Designing a minibinder for nuclear receptor 2C2-associated protein

How can a small protein grip a surface made mostly of loops, where oily side chains lie among charges, amides and glycines? This site on nuclear receptor 2C2-associated protein poses that problem for a 67-residue minibinder.

Target sequence: MTQSLVCPHTVSRVSSVLNRNTRQFGKKHLFDQEEETCWNSDQGPSQWVWLEFPQRIRVSQLQIQFQGGFSCRRGLLEGSQRGASLHKILNFYPEDNNSLQTFPVPTAEVDQLKVTFEDTSDLFGRVVIYHLRVLGEKKAS

Starting binder: RKKRKYRRVVVTVKKEDLKKYSLEELKAYYREIVSKSENLTAEKVKINYSDDGKTIEFIFYFYYVPV

Predicted starting complex, target first:
Amino acid sequence: MTQSLVCPHTVSRVSSVLNRNTRQFGKKHLFDQEEETCWNSDQGPSQWVWLEFPQRIRVSQLQIQFQGGFSCRRGLLEGSQRGASLHKILNFYPEDNNSLQTFPVPTAEVDQLKVTFEDTSDLFGRVVIYHLRVLGEKKAS
Amino acid sequence: RKKRKYRRVVVTVKKEDLKKYSLEELKAYYREIVSKSENLTAEKVKINYSDDGKTIEFIFYFYYVPV
């Protein structure tokens, strides 16, 4: 059964946080289910989110809600099993709006994911994301 | 009943961006972008300066009548 895979034991990292103010702009806002809080990256040529799951997962969907004006034109989802090199899973191409956008993912078994945001809409290379959801199935082993 | 509800969108920019663009230019630019994204025109904008002096918040208000 498809479910949200990010949980309290999921380890997360992000490329940057605006002025390093993690309380106001940090990665926790990607997963807190609050409508007005968001991760604000700092400036840069690309931005990313890194996730480590406590168990192997089978990813089937990625859902992202950007703040309009702070999205990207090209996204890259990469994954691996712990100890292995990342491999490409999906290129995706968001629209620049505030909707919760769904990207079907070819089935991939991983325990680590990296989502990279390139060709940002923002003049200064920032992304702003209200929600990031990784959907799929947990592996029994 | 004609009571409207509102929604806020907060756009945060670095104060140093004012080296390239005026406050009014940034406000107008982000108002247009956020209004397009919301498919509504922002009716009110508040400007808030952060306590640490490093960021500026443009707070855009969108008013609507609940269905």

However plausible they seem, all structures and binding effects here are computed, not measured. Each design makes substitutions in the running best, initially the starting binder, and is compared with it.

Design 1 changes T to V at position 12 and I to Y at 33. In the first strand, T12 rests against target L18 and F25 and makes a backbone hydrogen bond to target R126; in the second helix, I33 grazes target G68 and G69. Does the binder stick better?

Prediction: No, binding is worse. V12 keeps threonine's contacts and Y33 meets target G69 and D96, while binder R8 loses its salt bridge to target E36. Neither substitution can be singled out.

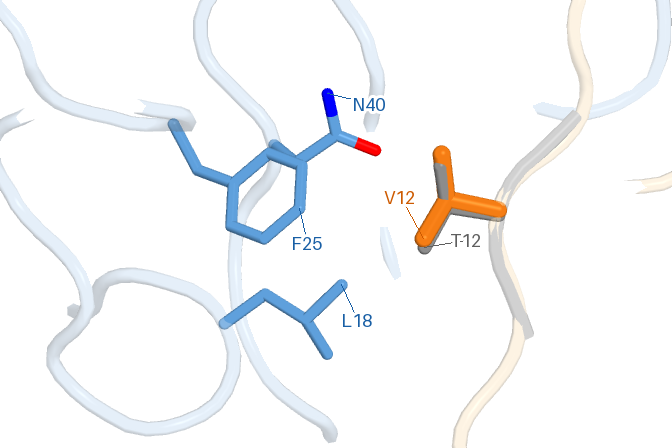
T to V at position 12 near target L18, F25 and N40, with the old side chain gray, the new one orange and target residues blue. Each close-up shows one of several predicted models, with close polar atoms joined by dashes; some don't hold up in repeat predictions, and the text doesn't count them.

Design 2 changes V to E at position 10 and K to N at 14, both in the first strand. V10's backbone hydrogen-bonds to target Q67; K14 touches target L18 and Q43 and forms a salt bridge with target D42. Is binding left intact?

Prediction: No, it is severely impaired. No reliable pose emerges. Short, neutral asparagine cannot replace lysine's salt bridge, which may be part of the cost.

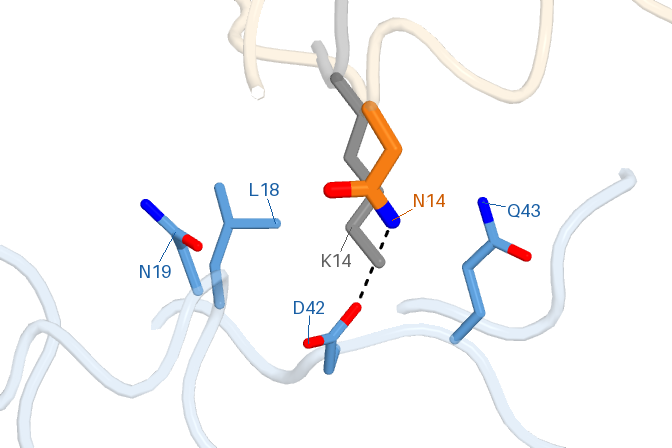
K to N at position 14 near target L18, N19, D42 and Q43.

Design 3 changes Y to F at position 21, I to T at 33 and S to E at 37. Loop residue Y21 lies against target L123 and F124, I33 skims the target glycines, and S37, in the second helix, hydrogen-bonds to the backbone of target N98. Tighter, looser or the same?

Prediction: Much looser. The binder cannot be placed with confidence, so no contacts show which substitution matters.

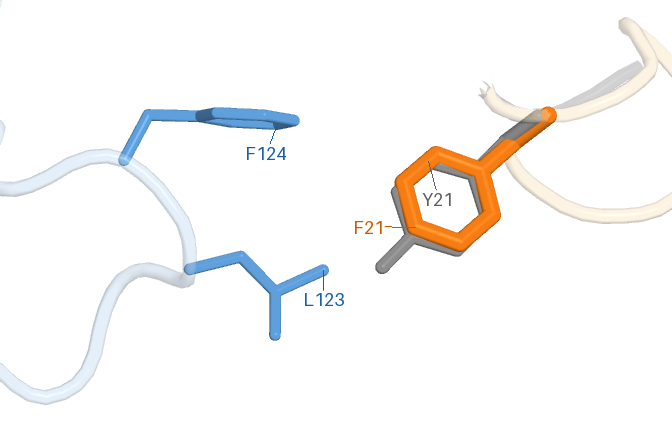
Y to F at position 21, overlaid near target L123 and F124.

Design 4 changes S to A at position 37 and K to N at 54. S37 bonds to target N98, and loop residue K54 brushes target N19. Does this improve the grip?

Prediction: No, it weakens it. A37 settles against target G68, the N54 backbone bonds to target N19, and binder K14, L26 and Y29 gain contacts. These gains leave the decline unexplained.

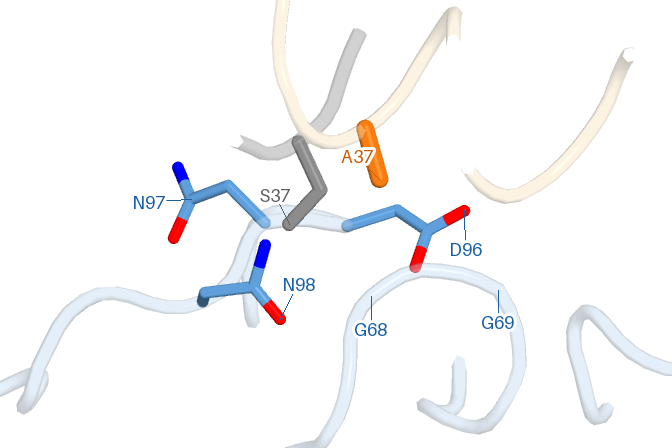
S to A at position 37 near target G68, G69 and N98.

Design 5 changes Y to E at position 21 and Y to F at 29, in the second helix. Both tyrosines touch target L123, and Y21 also meets target F124. Does binding hold up?

Prediction: No, it falls sharply. There is no dependable pose. Glutamate's charge probably suits this oily patch poorly, though losing the Y29 hydroxyl may contribute.

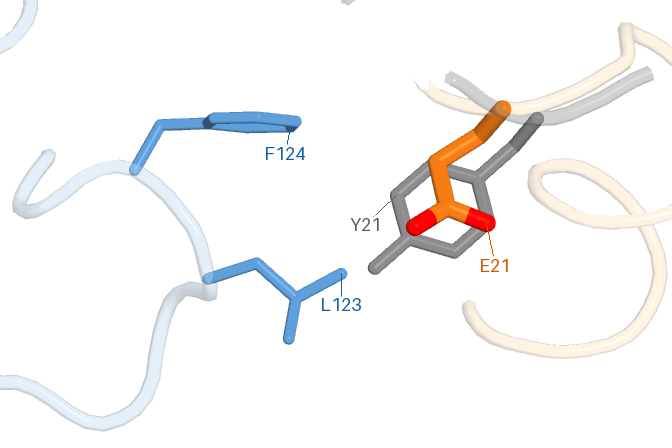
Y to E at position 21 near target L123 and F124.

Design 6 changes V to N at position 9 and E to F at 57. In the first strand, V9 leans on target Q67; in the third, E57 hydrogen-bonds to target Q24. What is the verdict on binding?

Prediction: Tighter, and this becomes the running best. N9 hydrogen-bonds to target Q67 and F57 lies against target F25, so pairing amide with amide, ring with ring, or both may help. Binder T12 gains hydrogen bonds to target N40 and R126, although some contacts disappear, including binder R8's salt bridge.

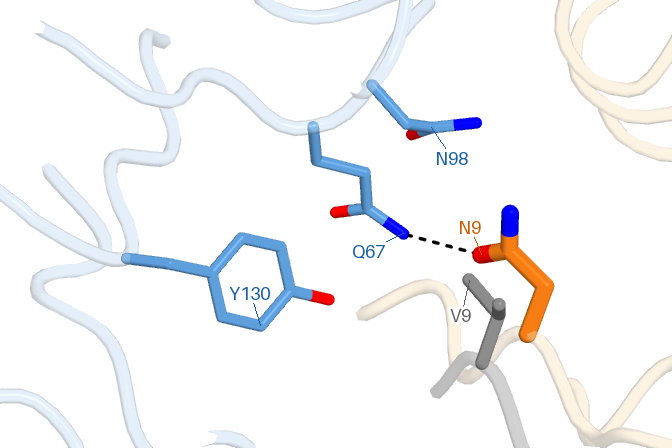
V to N at position 9 near target Q67, N98 and Y130.

Design 7 changes D to N at position 17, K to Q at 54 and F to R at 57. D17, in the first helix, hydrogen-bonds to target Q43 and touches target F124. K54 now touches target N19 and bonds to it through the backbone, while F57 meets target F25. Does the binder hold on better?

Prediction: No, it binds less well. N17 and Q54 keep those hydrogen bonds, but R57 finds no lasting partner, and binder T12 and T55 lose side-chain hydrogen bonds. The missing ring contact is one plausible cause.

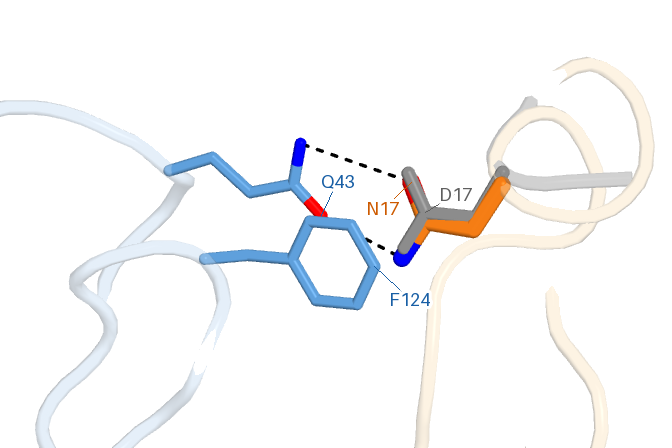
D to N at position 17 near target Q43 and F124.

Design 8 changes D to N at position 17 and K to N at 54. D17 contacts target Q43 and F124, and K54 contacts target N19. Is binding preserved?

Prediction: Yes, and it improves, making this the running best. N17 keeps both contacts and N54 keeps the backbone bond. No new contact explains the gain, though a neutral amide may be easier to bury beside target F124. The result suggests that design 7 suffers from its substitutions at 54 or 57.

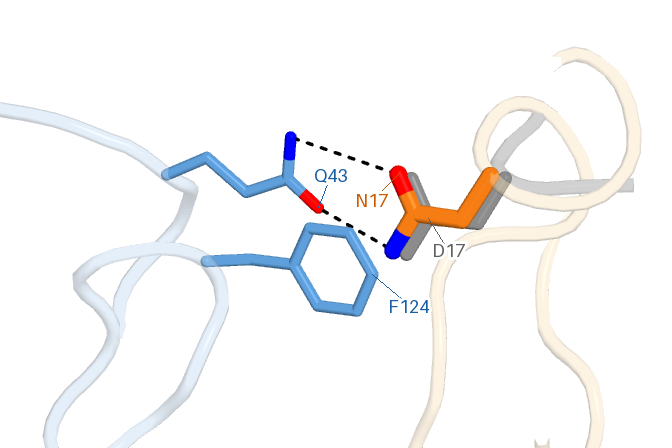
D to N at position 17 beside target Q43 and F124.

Design 9 changes T to A at position 12 and S to A at 37. T12 touches target L18 and F25 and bonds to target N40 and R126; S37 now only skims target G68, G69 and N98. Is binding tighter, looser or unchanged?

Prediction: Far looser. The binder shifts, A12 retains only target L18, A37 makes glancing contacts, and binder V10 loses its backbone bond to target Q67. Threonine's hydroxyl and methyl groups may together hold the strand in place.

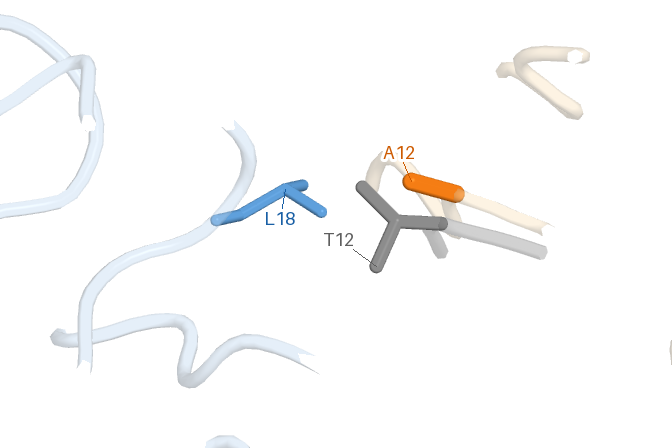
T to A at position 12, overlaid near target L18.

Design 10 changes N to Q at position 9 and Y to T at 30. N9 bonds to target Q67; Y30, in the second helix, touches target F70 and hydrogen-bonds to target D122. Does binding get stronger?

Prediction: No, it stays about level, and the running best is unchanged. T30 falls out of steady contact, but Q9 touches target Q67 and bonds to target G68 and N98, while binder Y29 picks up target D122. Gains may offset losses.

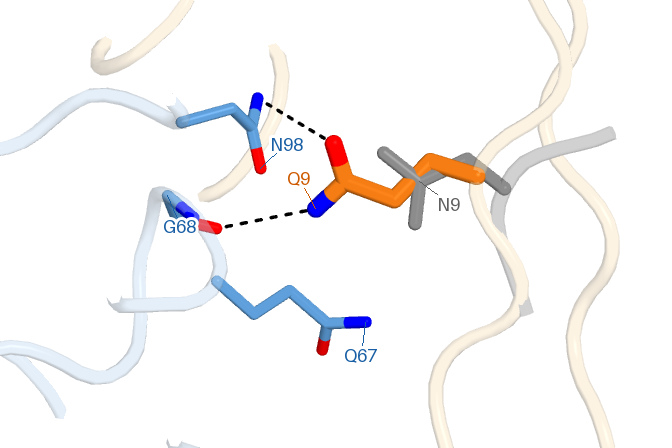
N to Q at position 9 near target Q67, G68 and N98.

Design 11 changes V to K at position 11 and N to V at 17. V11, in the first strand, sits against target F70, while N17 contacts target Q43 and F124. Does binding remain intact?

Prediction: No, it suffers greatly. The model finds no convincing pose. A charge beside target F70 could be costly, as could valine's inability to form a side-chain hydrogen bond with target Q43.

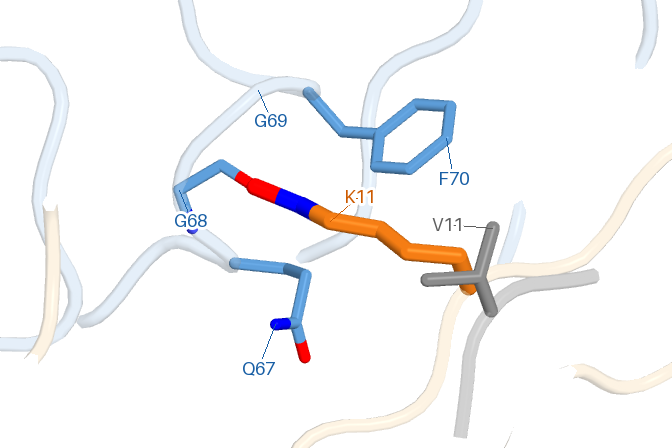
V to K at position 11 near target Q67, G68, G69 and F70.

Design 12 changes I to V at position 33 and E to D at 38, shortening two side chains in the second helix. I33 grazes target G68 and G69, and E38 grazes target N98. Which way does binding go, if either?

Prediction: It loosens. V33 stays marginal and D38 hydrogen-bonds to target N98, but binder V10 loses its backbone bond to target Q67, possibly the more valuable link.

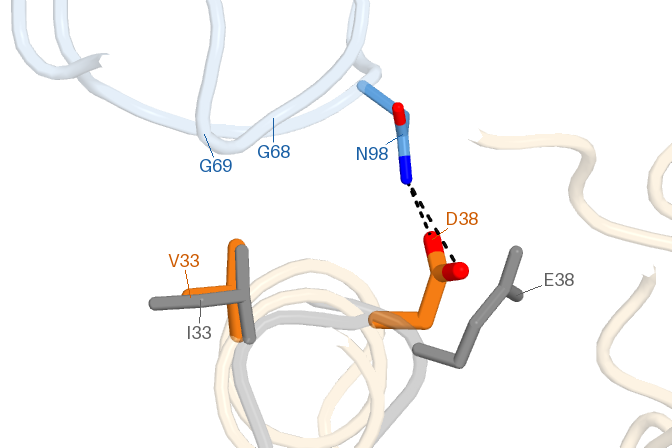
I to V at position 33 and E to D at 38 near target G68, G69 and N98.

Design 13 changes T to P at position 12 and T to L at 55. T12 engages target L18, F25, N40 and R126; T55, in the third strand, bonds to target N19 and touches target F25. Does the binder stick more firmly?

Prediction: No, far less firmly. Its placement is uncertain. Both hydroxyls are gone, and proline, with its constrained backbone and missing amide hydrogen, probably disturbs the strand.

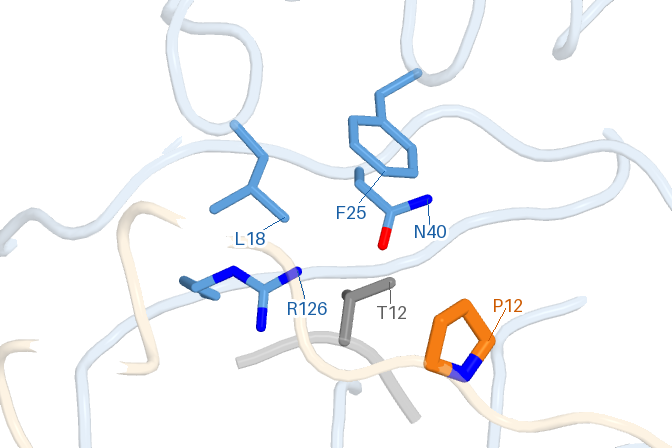
T to P at position 12, overlaid near target L18, F25, N40 and R126.

Design 14 changes I to V at position 33, S to A at 37 and V to N at 67. I33 and S37 brush the target glycines, S37 also brushes target N98, and the binder's terminal V67 has no regular partner. Is binding maintained?

Prediction: Yes, and it improves, so all three substitutions enter the running best. A37 nestles against target G68 and its backbone bonds to target N98; V33 stays marginal and N67 unengaged. Alanine may fit well beside glycine, but it also appears in weaker designs, as does V33, so the credit is unresolved.

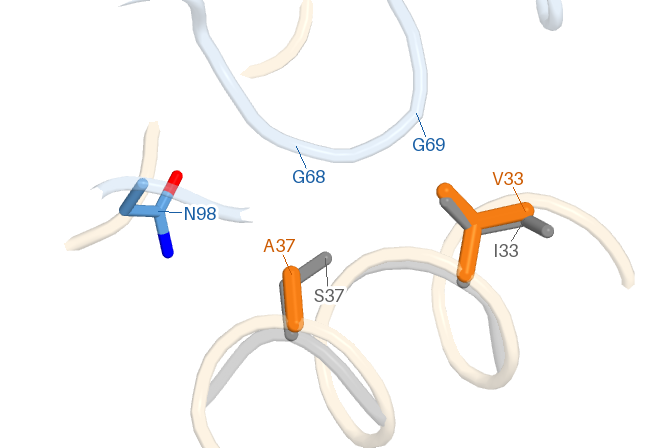
S to A at position 37 and I to V at 33 near target G68, G69 and N98.

Design 15 changes V to N at position 11 and V to W at 13, both in the first strand. V11 rests on target F70, and V13 scarcely reaches target R126. Tighter, looser or no different?

Prediction: Much looser. No trustworthy pose results. Asparagine may be too polar for target F70, or tryptophan too bulky for its space.

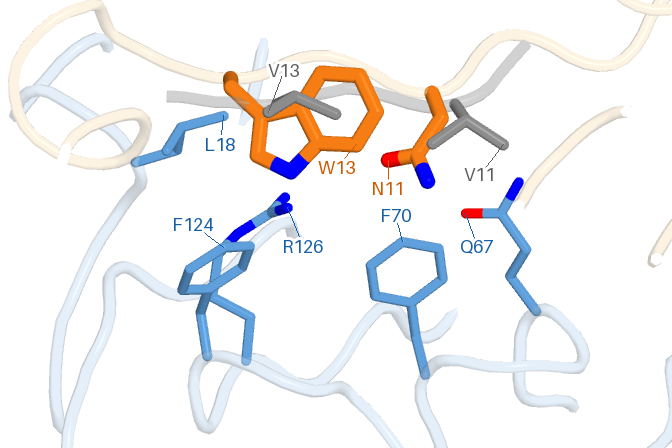
V to N at position 11 and V to W at 13, overlaid near target F70, F124 and R126.

Design 16 changes T to P at position 12 and K to L at 20. T12 contacts target L18, F25, N40 and R126, whereas K20, in the first helix, has no steady partner. Does this strengthen binding?

Prediction: No, it greatly weakens it. The binder moves, P12 keeps only target L18, and L20 remains unengaged. Binder V10 loses its bond to target Q67, and binder T55 leaves target F25. Proline is again the likelier cause.

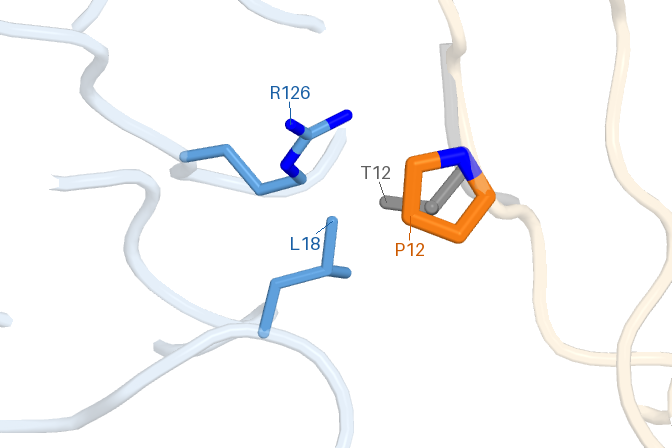
T to P at position 12, overlaid near target L18 and R126.

Design 17 changes Y to M at position 6, T to P at 12 and T to L at 55. Y6, in the first strand, makes no lasting target contact, while both threonines touch target F25 and supply hydrogen bonds. Does binding hold?

Prediction: No, it drops steeply. As in design 13, no reliable pose appears, so methionine does not rescue the replacement of these threonines.

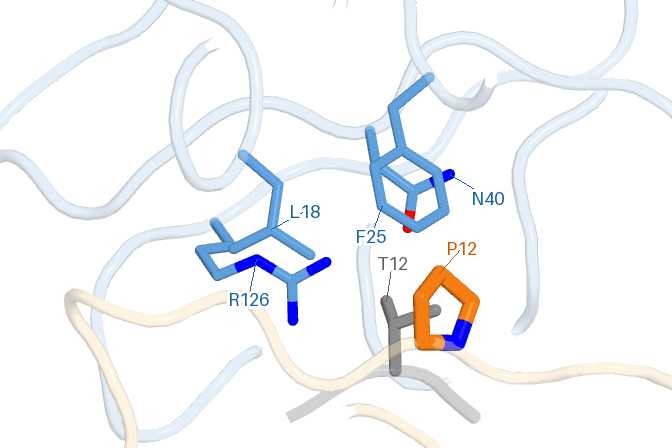
T to P at position 12, overlaid beside target L18, F25, N40 and R126.

Design 18 changes Y to L at position 21 and F to L at 57. Y21 lies against target L123 and F124, and F57 against target Q24 and F25. What is your verdict?

Prediction: Far looser. The pose is unresolved. Leucine is hydrophobic too, so at least one of these positions may depend on a ring's shape or reach.

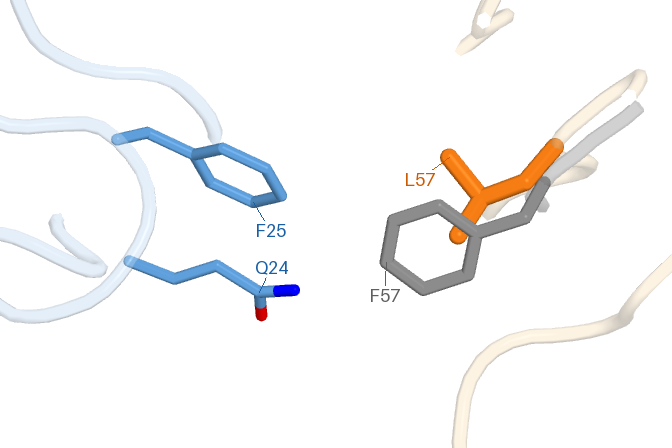
F to L at position 57, overlaid near target Q24 and F25.

Design 19 changes V to I at position 11 and K to L at 14. V11 touches target F70; K14 lies along target L18, N19 and Q43 and pairs with the charge of target D42. Does the binder stick better?

Prediction: No, much worse. I11 still meets target F70, but L14 keeps only target L18 and Q43. Binder N54 loses its bond to target N19, and binder T55 its contact with target F25. The lost salt bridge is the likeliest reason, though isoleucine's bulk may contribute.

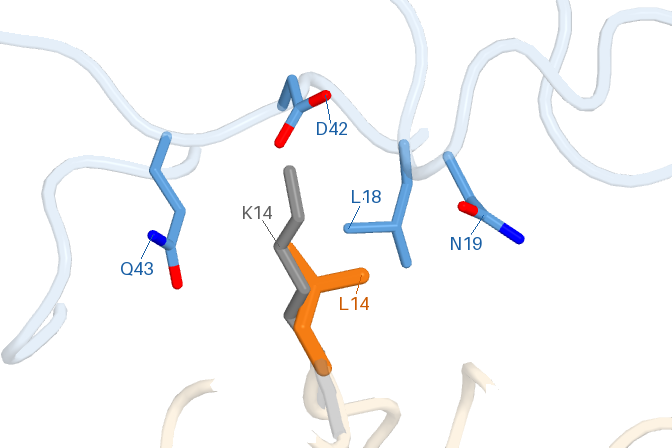
K to L at position 14 near target L18, N19, D42 and Q43.

The best overall is design 14, which has a confidently modelled interface and is predicted to bind far better than the start. It carries N9 and F57 from design 6, N17 and N54 from design 8, and its own V33, A37 and N67.

Final binder: RKKRKYRRNVVTVKKENLKKYSLEELKAYYREVVSKAENLTAEKVKINYSDDGNTIFFIFYFYYVPN

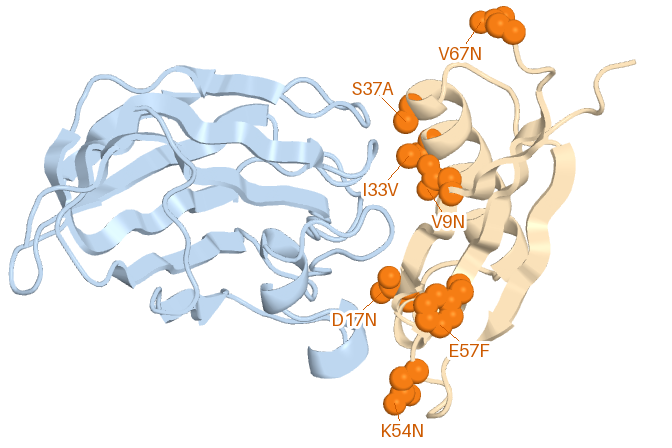
The final complex, with the target pale blue, the binder pale orange and side chains that differ from the start as orange spheres.

What does this target want from a binder? Because substitutions always come in groups, preferences at single positions are inferences. The predictions favor a first strand with an amide at 9 and the backbone at 10 facing target Q67, a compact hydrophobic residue at 11 against target F70, threonine at 12 bonding to target N40 and R126, and lysine at 14 pairing with target D42.

Around that strand, they favor aromatic rings at 21 and 57, against target F124 and F25 respectively, and neutral polar residues at 17, near target Q43, and at 54 and 55, near target N19. Binder Y29 and Y30 add contacts with target L123 and F70, though Y30 appears replaceable when other contacts compensate, and the value of small residues at 33 and 37 depends on context. The predictions disfavor designs that put proline or alanine at 12, make 11 polar or charged, remove the positive charge at 14, or give up the rings at 21 and 57.